User: The target is a DUF1488 domain-containing protein from unclassified Variovorax: MTSDAIYCFDRASVLFSIYPDGLTGRRVIAEISEDALRDLFGATGGGDSLVQACREHFGVIEQTALHHHRRDPTRPVALVTDDFSVSAVVSEA

The starting nanobody, numbered sequentially, is: QVQLQESGGGLVQPGGSLRLSCAASGRIDDDYVVSWFRQAPGKEREFVAVAFWREGLKFYADSVQGRFTVSRDDAKNTVYLQMNSLKPEDTAVYYCAINRSSFSSYEYYYWGQGTQVTVSA

This is the structural model for those sequences.
């Protein structure tokens, strides 16, 4: 559910849920740094703005988190700006 | 209400190529995300590919990575799935589905009716 995002001051991140096995499966908590939200997704203020940016771009944030989890399920998913580089993007024709 | 129609399926030999189309009846801009899924007989539907055009990122299932490519033609309001180096295990009905970019990728709102792809000698 896209409304589950929560700003965590101690981690300087927005926390959110992903469901690698579908919505009826296990829940994994992921995070995205406030810097990534400001750099890439239009956040302009404090916690409320950070959560809103995460919600408005949740599709791509979720898929990036799922990609990281599936490549290494034993590591926590903590997304930073560099995790959204073009290295995973197919060349545009 | 958006409706989706897949086309471009057919019978192809292993190693061959096909391009699937997903045409939408309503306008699709960068705030919408079109994903591709497939379902083989007796199996669960599985994710194939998605592109986030505004952000410039694309994601593929491991089984198709490097062989399939998503693209779009904005003038025709159509998303394509280019399928190269096809294998018998790619045989399935292929579906496109649409959601808003702000929603979870598991909460698709509209589905097409599917197009059959059969890969056999």
């Amino acid at each position: 559910m896209t409304s589950d995002a929560i700003y965590c001051f101690d981690r300087a991140s927005v926390l959110f849920s992903i469901y690698p096995d579908g919505l009826t499966g296990r829940r994994v908590i992921a995070e995205i740094s406030e810097d990534a939200l400001r750099d890439l997704f239009g956040a302009t203020g404090g916690g409320d703005s950070l959560v809103q940016a995460c919600r408005e771009h949740f599709g791509v944030i979720e898929q990036t988190a799922l990609h990281h989890h599936r490549r290494d399920p034993t590591r926590p998913v903590a997304l930073v700006t560099d995790d959204f580089s073009v290295s995973a993007v197919v060349s545009e024709a | 209400q958006v409706q989706l129609q897949e086309s471009g399926g057919g019978l192809v030999q292993p190693g061959g190529s096909l391009r699937l189309s997903c045409a939408a009846s309503g306008r699709i801009d960068d705030d919408y995300v079109v994903s591709w899924f497939r379902q083989a007989p007796g199996k669960e539907r599985e994710f194939v590919a998605v592109a986030f055009w505004r952000e410039g990122l694309k994601f593929y299932a491991d089984s198709v990575q490097g062989r399939f490519t998503v693209s779009r033609d904005d003038a025709k309001n159509t998303v394509y799935l280019q399928m190269n180096s096809l294998k018998p295990e790619d045989t399935a009905v292929y579906y496109c589905a649409i959601n808003r970019s702000s929603f979870s990728s598991y909460e698709y709102y509209y589905w097409g009716q599917g197009t059959q792809v059969t890969v056999s000698a």

Reply: Nothing here is synthesized or tested; all structures and binding effects are predictions.

User: What is your verdict on the binder substitutions p.Phe59Tyr and p.Tyr106Lys?

Reply: Unfavourable; predicted binding goes down. Binder Phe59, in CDR2, lies against target Gln63, Thr64 and His67, while CDR3's Tyr106 meets target Leu23. An added hydroxyl or charge may disturb this packing, but the candidate's pose is uncertain.

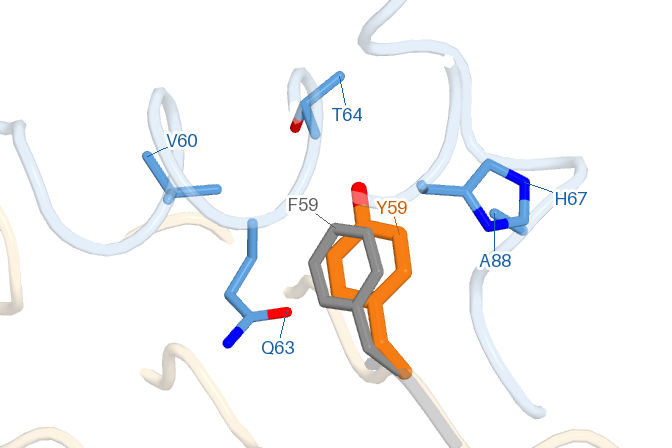
Binder p.Phe59Tyr overlaid on the earlier pose, old side chain gray and new orange, with target Gln63, Thr64 and His67 in blue. These views use one predicted model apiece and draw its polar contacts as dashes; the text follows the consensus of the predictions, so the two can differ.

User: Does p.Phe59Tyr with p.Ser104Asp strengthen or weaken the complex?

Reply: It is predicted to weaken it. CDR3's Ser104 touches target Phe58 and hydrogen-bonds to target Glu62. No reliable pose emerges, though aspartate could repel that glutamate.

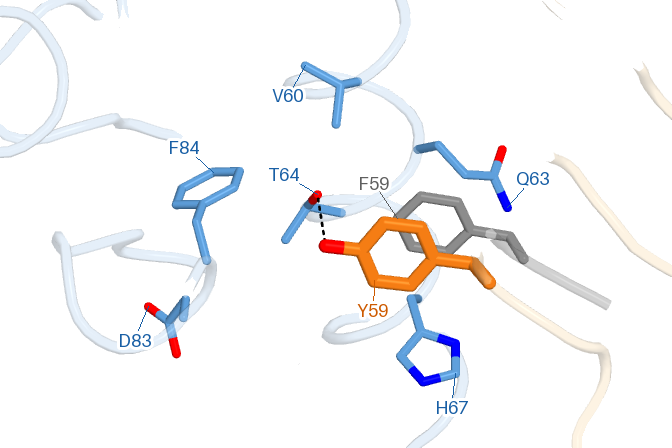
Binder p.Phe59Tyr with target Val60, Gln63 and His67.

User: Weaker or stronger: the binder with p.Ser104Lys and p.Ser105Thr?

Reply: Weaker, as modelled. Both binder serines hydrogen-bond to target Glu62. Larger residues may fit poorly there, even with a complementary charge, but their placement is unresolved.

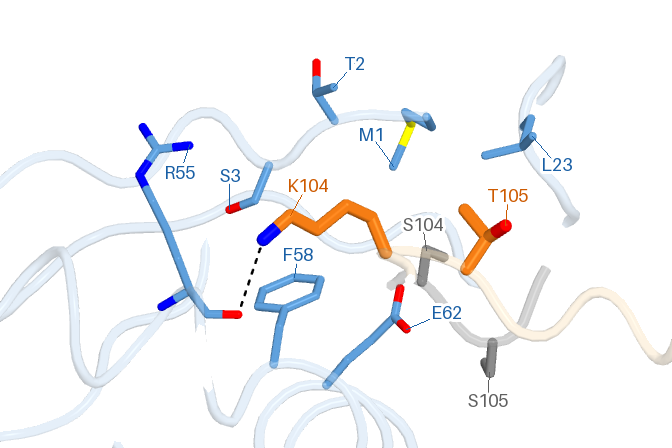
Binder p.Ser104Lys and p.Ser105Thr with target Phe58 and Glu62.

User: Do p.Phe59Lys and p.Ser104Phe hurt binding?

Reply: Yes, they hurt predicted binding. The binder gives up a ring against the target helix and a hydroxyl directed at target Glu62. Either loss could matter; the new contacts are uncertain.

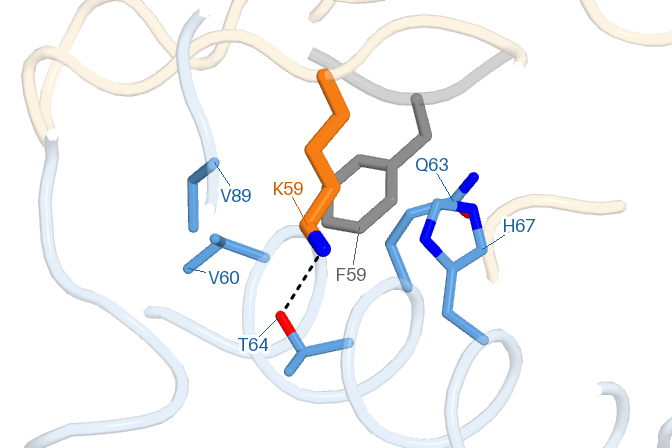
Binder p.Phe59Lys with target Gln63, Thr64 and His67.

User: After p.Phe52Met and p.Ser102Phe, how well does it bind?

Reply: Less well, the prediction suggests. CDR2's Phe52 covers target Gly59, Val60 and Gln63, and CDR3's Ser102 meets target Glu56. Flexible methionine may replace a flat ring poorly, but there is no dependable pose to check.

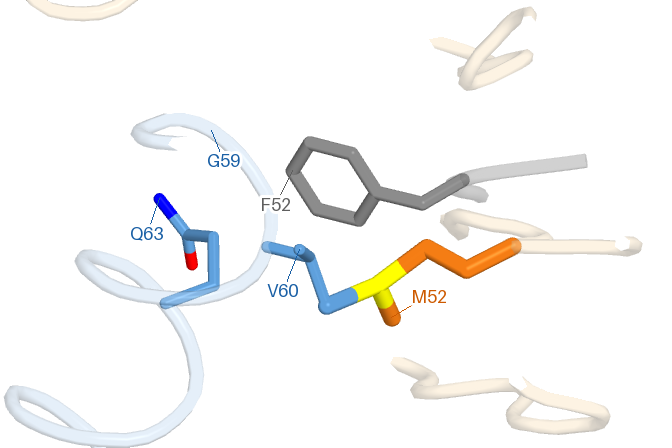
Binder p.Phe52Met with target Gly59, Val60 and Gln63.

User: How would you judge p.Phe52Leu with p.Phe59Pro?

Reply: Unfavourable; computed binding falls. The binder loses both rings flanking target Gln63, and proline may distort CDR2. How this candidate sits is unclear.

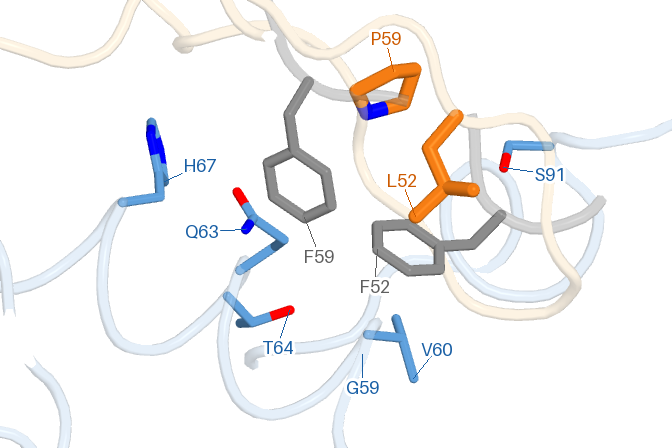
Binder p.Phe52Leu and p.Phe59Pro with target Val60, Gln63 and His67.

User: Do p.Ser101Asn and p.Phe103Met strengthen or weaken the complex?

Reply: They strengthen it in the prediction, and this becomes the working design. In CDR3, Asn101 keeps serine's backbone-to-backbone hydrogen bond with target Gly59 and adds another with target Phe58. Binder residue 103 only grazes the target before and after. The loop may settle better against the helix, though neither substitution can be credited alone.

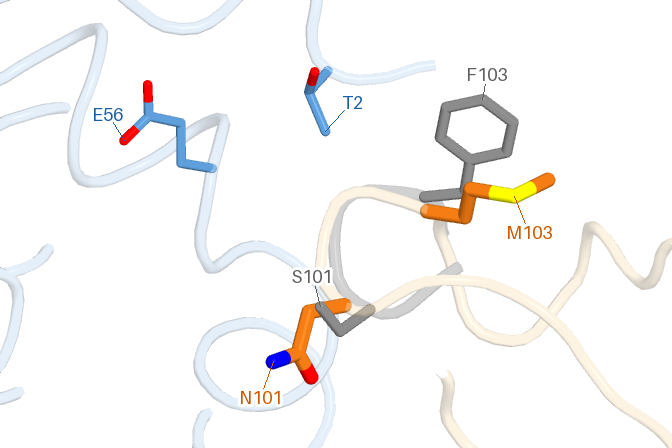
Binder p.Ser101Asn and p.Phe103Met with target Thr2 and Glu56.

User: Weaker or stronger with p.Phe52Asn and p.Met103Phe?

Reply: Far weaker, by prediction, with no trustworthy pose. Binder position 103 merely reverts, so the likelier cause is small, polar asparagine replacing the ring over target Gly59 and Val60.

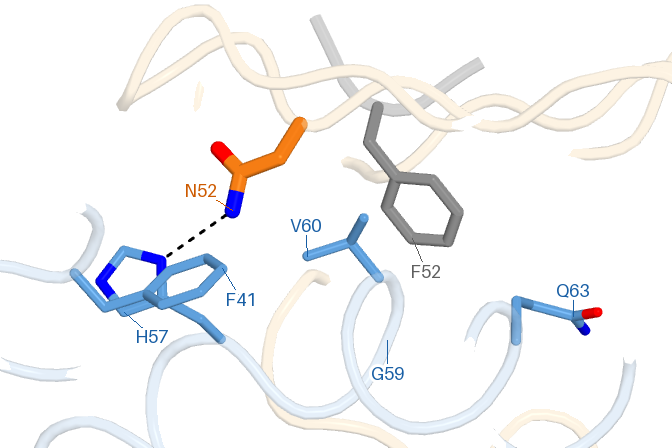
Binder p.Phe52Asn with target Gly59, Val60 and Gln63.

User: Do p.Arg54Lys and p.Tyr106Phe hurt binding?

Reply: No, predicted binding is essentially unchanged, and the working design stays. CDR2's residue 54 just brushes target His57 either way. Binder Phe106 loses tyrosine's hydrogen bond to the target Tyr19 backbone but still rests on target Tyr19, Gly22 and Leu23, suggesting the hydroxyl is dispensable.

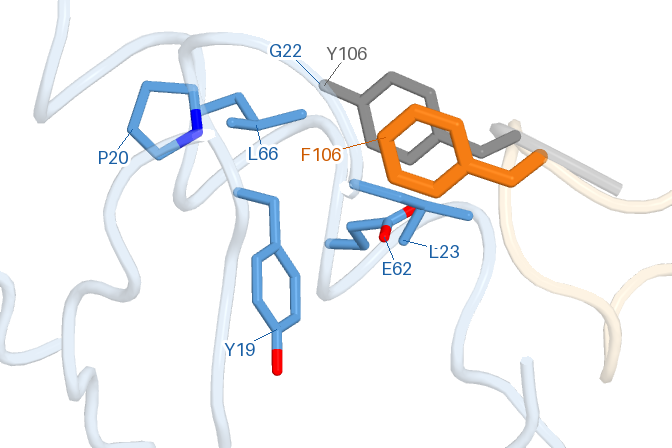
Binder p.Tyr106Phe with target Tyr19, Gly22 and Leu23.

User: How well does it bind after p.Phe52Trp and p.Glu55Leu?

Reply: Much less well, according to the prediction. Binder Phe52 and Glu55, both in CDR2, lean on target Val60. Tryptophan may be too bulky there, although the new arrangement is uncertain.

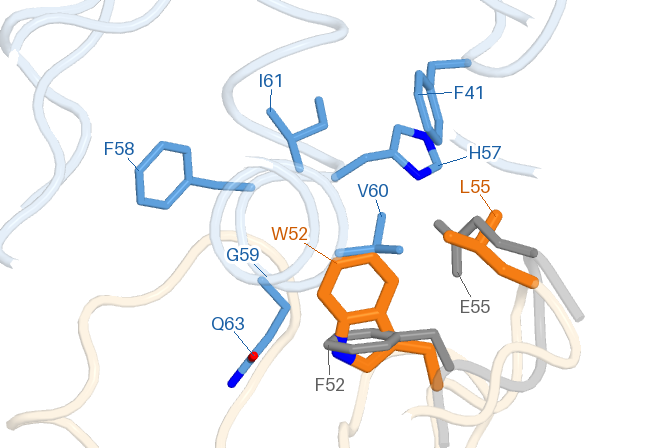
Binder p.Phe52Trp and p.Glu55Leu overlaid on the earlier pose, with target Phe41, Val60 and Gln63.

User: What is your verdict on p.Glu55Leu with p.Tyr106Leu?

Reply: Favourable; predicted binding goes up, and both are carried forward. Binder Leu55 reaches beyond target Val60 to Phe41 and Phe84, a hydrophobic patch that plausibly prefers leucine to a charge. Binder Leu106 keeps target Tyr19 and Leu23, giving up Gly22 and the hydrogen bond. This also points to tryptophan as the previous candidate's problem.

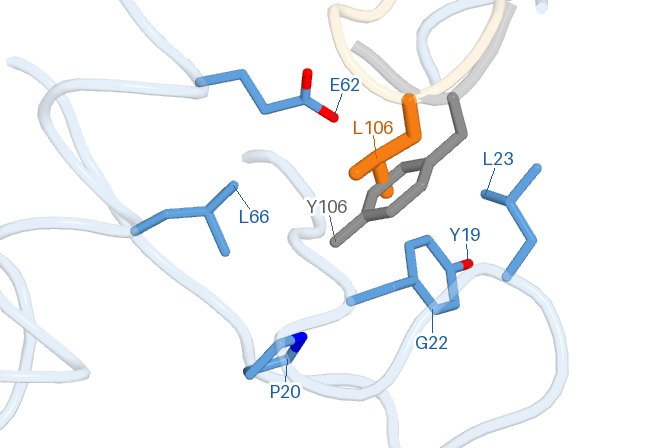
Binder p.Tyr106Leu with target Tyr19 and Leu23.

User: Do p.Arg54Val and p.Glu107Leu strengthen or weaken the complex?

Reply: They greatly weaken the modelled complex. In the working design, binder Arg54 hydrogen-bonds to the backbone of target Leu40, and CDR3's Glu107 to that of target Met1. Nonpolar side chains cannot make such bonds, a possible cause, but the candidate has no settled pose.

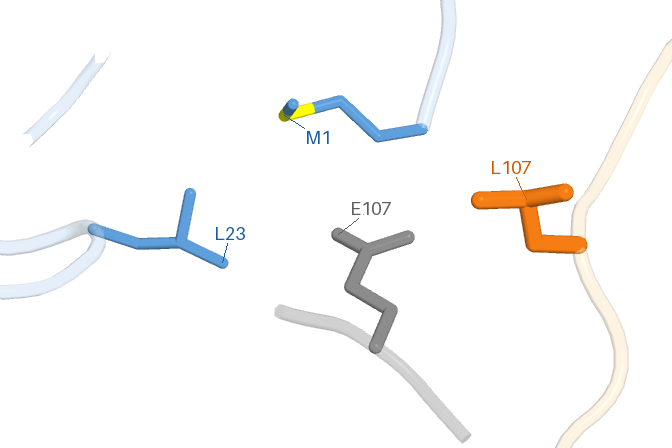
Binder p.Glu107Leu overlaid on the earlier pose, with target Met1 and Leu23.

User: Weaker or stronger with p.Leu55Tyr and p.Ser102Phe?

Reply: Stronger, as predicted, and both join the working design. Binder Tyr55 keeps target Phe41 and Val60, loses Phe84, and gains packing and a hydrogen bond with His57. A ring with a polar tip seems to suit this mixed patch. Binder Phe102 meets target Glu56 as serine does, and may also contribute.

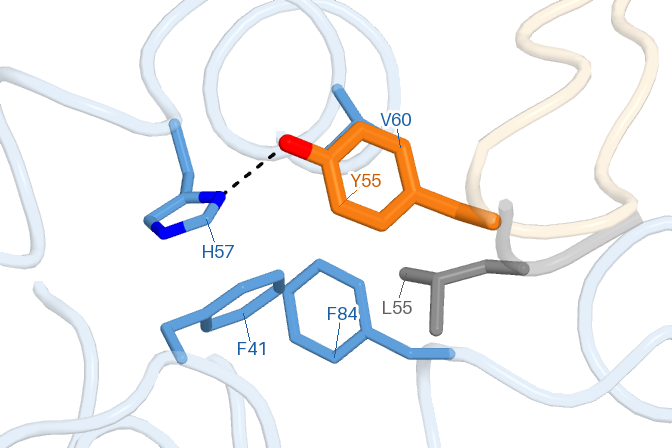
Binder p.Leu55Tyr with target Phe41, His57 and Val60.

User: Do p.Phe52Gln and p.Phe102Arg hurt binding?

Reply: Yes, predicted binding suffers badly. Arginine could in principle pair with target Glu56, but no credible pose supports that. Losing the binder's ring over target Gly59 and Val60 is again a likely cost.

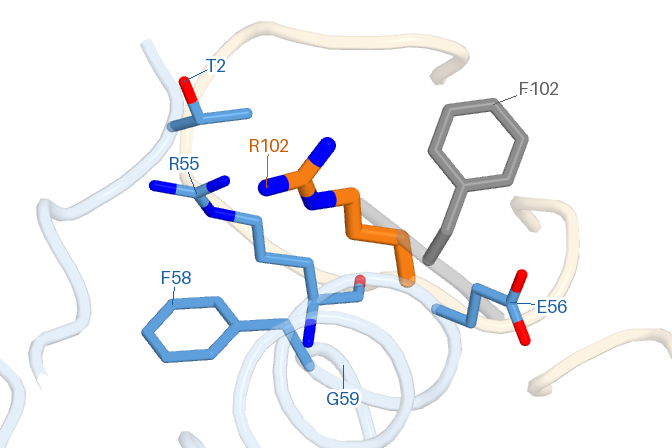
Binder p.Phe102Arg with target Arg55, Glu56 and Phe58.

User: After p.Tyr55His and p.Leu106Val, how well does it bind?

Reply: It is expected to bind less well. Binder His55 keeps the hydrogen bond to target His57 but not the packing against it. Binder Val106 loses target Tyr19 and scarcely reaches Leu23. Elsewhere, binder Leu57 gains target Val60 and Val89, while framework Gln65 leaves target Ala93. The smaller side chains may underfill their sites.

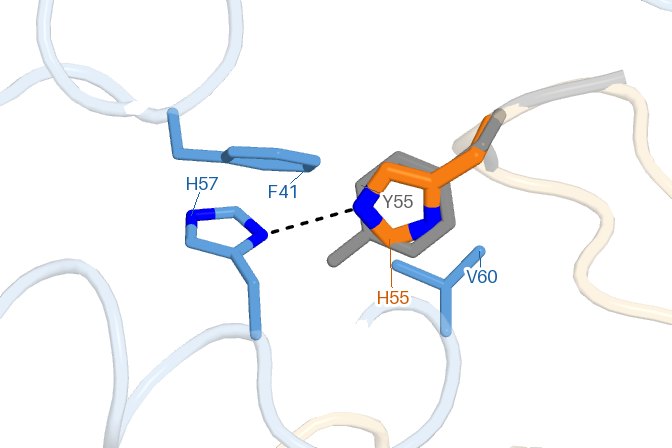
Binder p.Tyr55His with target Phe41, His57 and Val60.

User: What is your verdict on p.Arg54Leu with p.Phe102Tyr?

Reply: Neutral; predicted binding is flat, so neither is kept. Binder Arg54 now only skims target His57, and leucine finds no lasting partner. Binder Tyr102 retains target Glu56. Binder Asn101 loses its backbone bond to target Phe58, suggesting that bond is not essential.

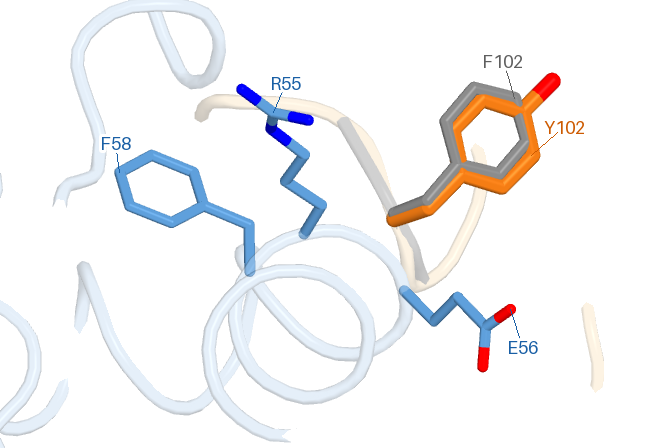
Binder p.Phe102Tyr with target Arg55, Glu56 and Phe58.

User: Do p.Phe52Met and p.Met103Tyr strengthen or weaken the complex?

Reply: They weaken it sharply in the prediction. Binder Met52 keeps target Val60 and Gln63 but loses Gly59, while binder Tyr103 trades glancing contact with target Phe58 and Gly59 for packing against Met1. Binder Phe47 gains target Arg70, and binder Gln65 loses target Ala93. Uncovering the glycine may matter, though the substitutions are not separated.

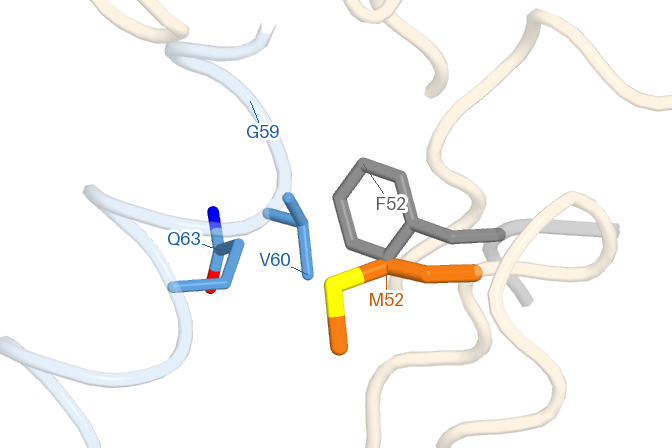
Binder p.Phe52Met with target Gly59, Val60 and Gln63.

User: Which design is best overall?

Reply: The working design with p.Glu55Tyr, p.Ser101Asn, p.Ser102Phe, p.Phe103Met and p.Tyr106Leu has a confidently modelled interface and far better predicted binding than the start: QVQLQESGGGLVQPGGSLRLSCAASGRIDDDYVVSWFRQAPGKEREFVAVAFWRYGLKFYADSVQGRFTVSRDDAKNTVYLQMNSLKPEDTAVYYCAINRNFMSSLEYYYWGQGTQVTVSA

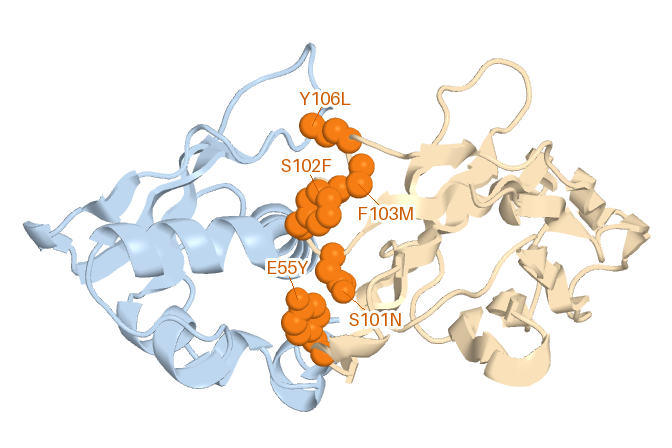
The final complex, target pale blue and binder pale orange, with substituted side chains as orange spheres.

User: What does this target want from a binder?

Reply: The predictions favour phenylalanines at binder positions 52 and 59, against the target helix from Gly59 to His67, and small serines at binder 104 and 105, bonding to target Glu62. They favour binder Tyr55 by target Phe41, His57 and Val60, and a hydrophobic residue at binder 106 long enough to reach target Tyr19 and Leu23. Binder Asn101, backbone-bonded to the helix, does well alongside Met103, and binder 102 accepts phenylalanine or tyrosine.

Every candidate replacing binder Phe52, Phe59 or Ser104 has lower predicted binding, so avoid those changes, along with making binder 54 and 107 nonpolar together. Because the substitutions come in pairs, each single-position preference remains an inference.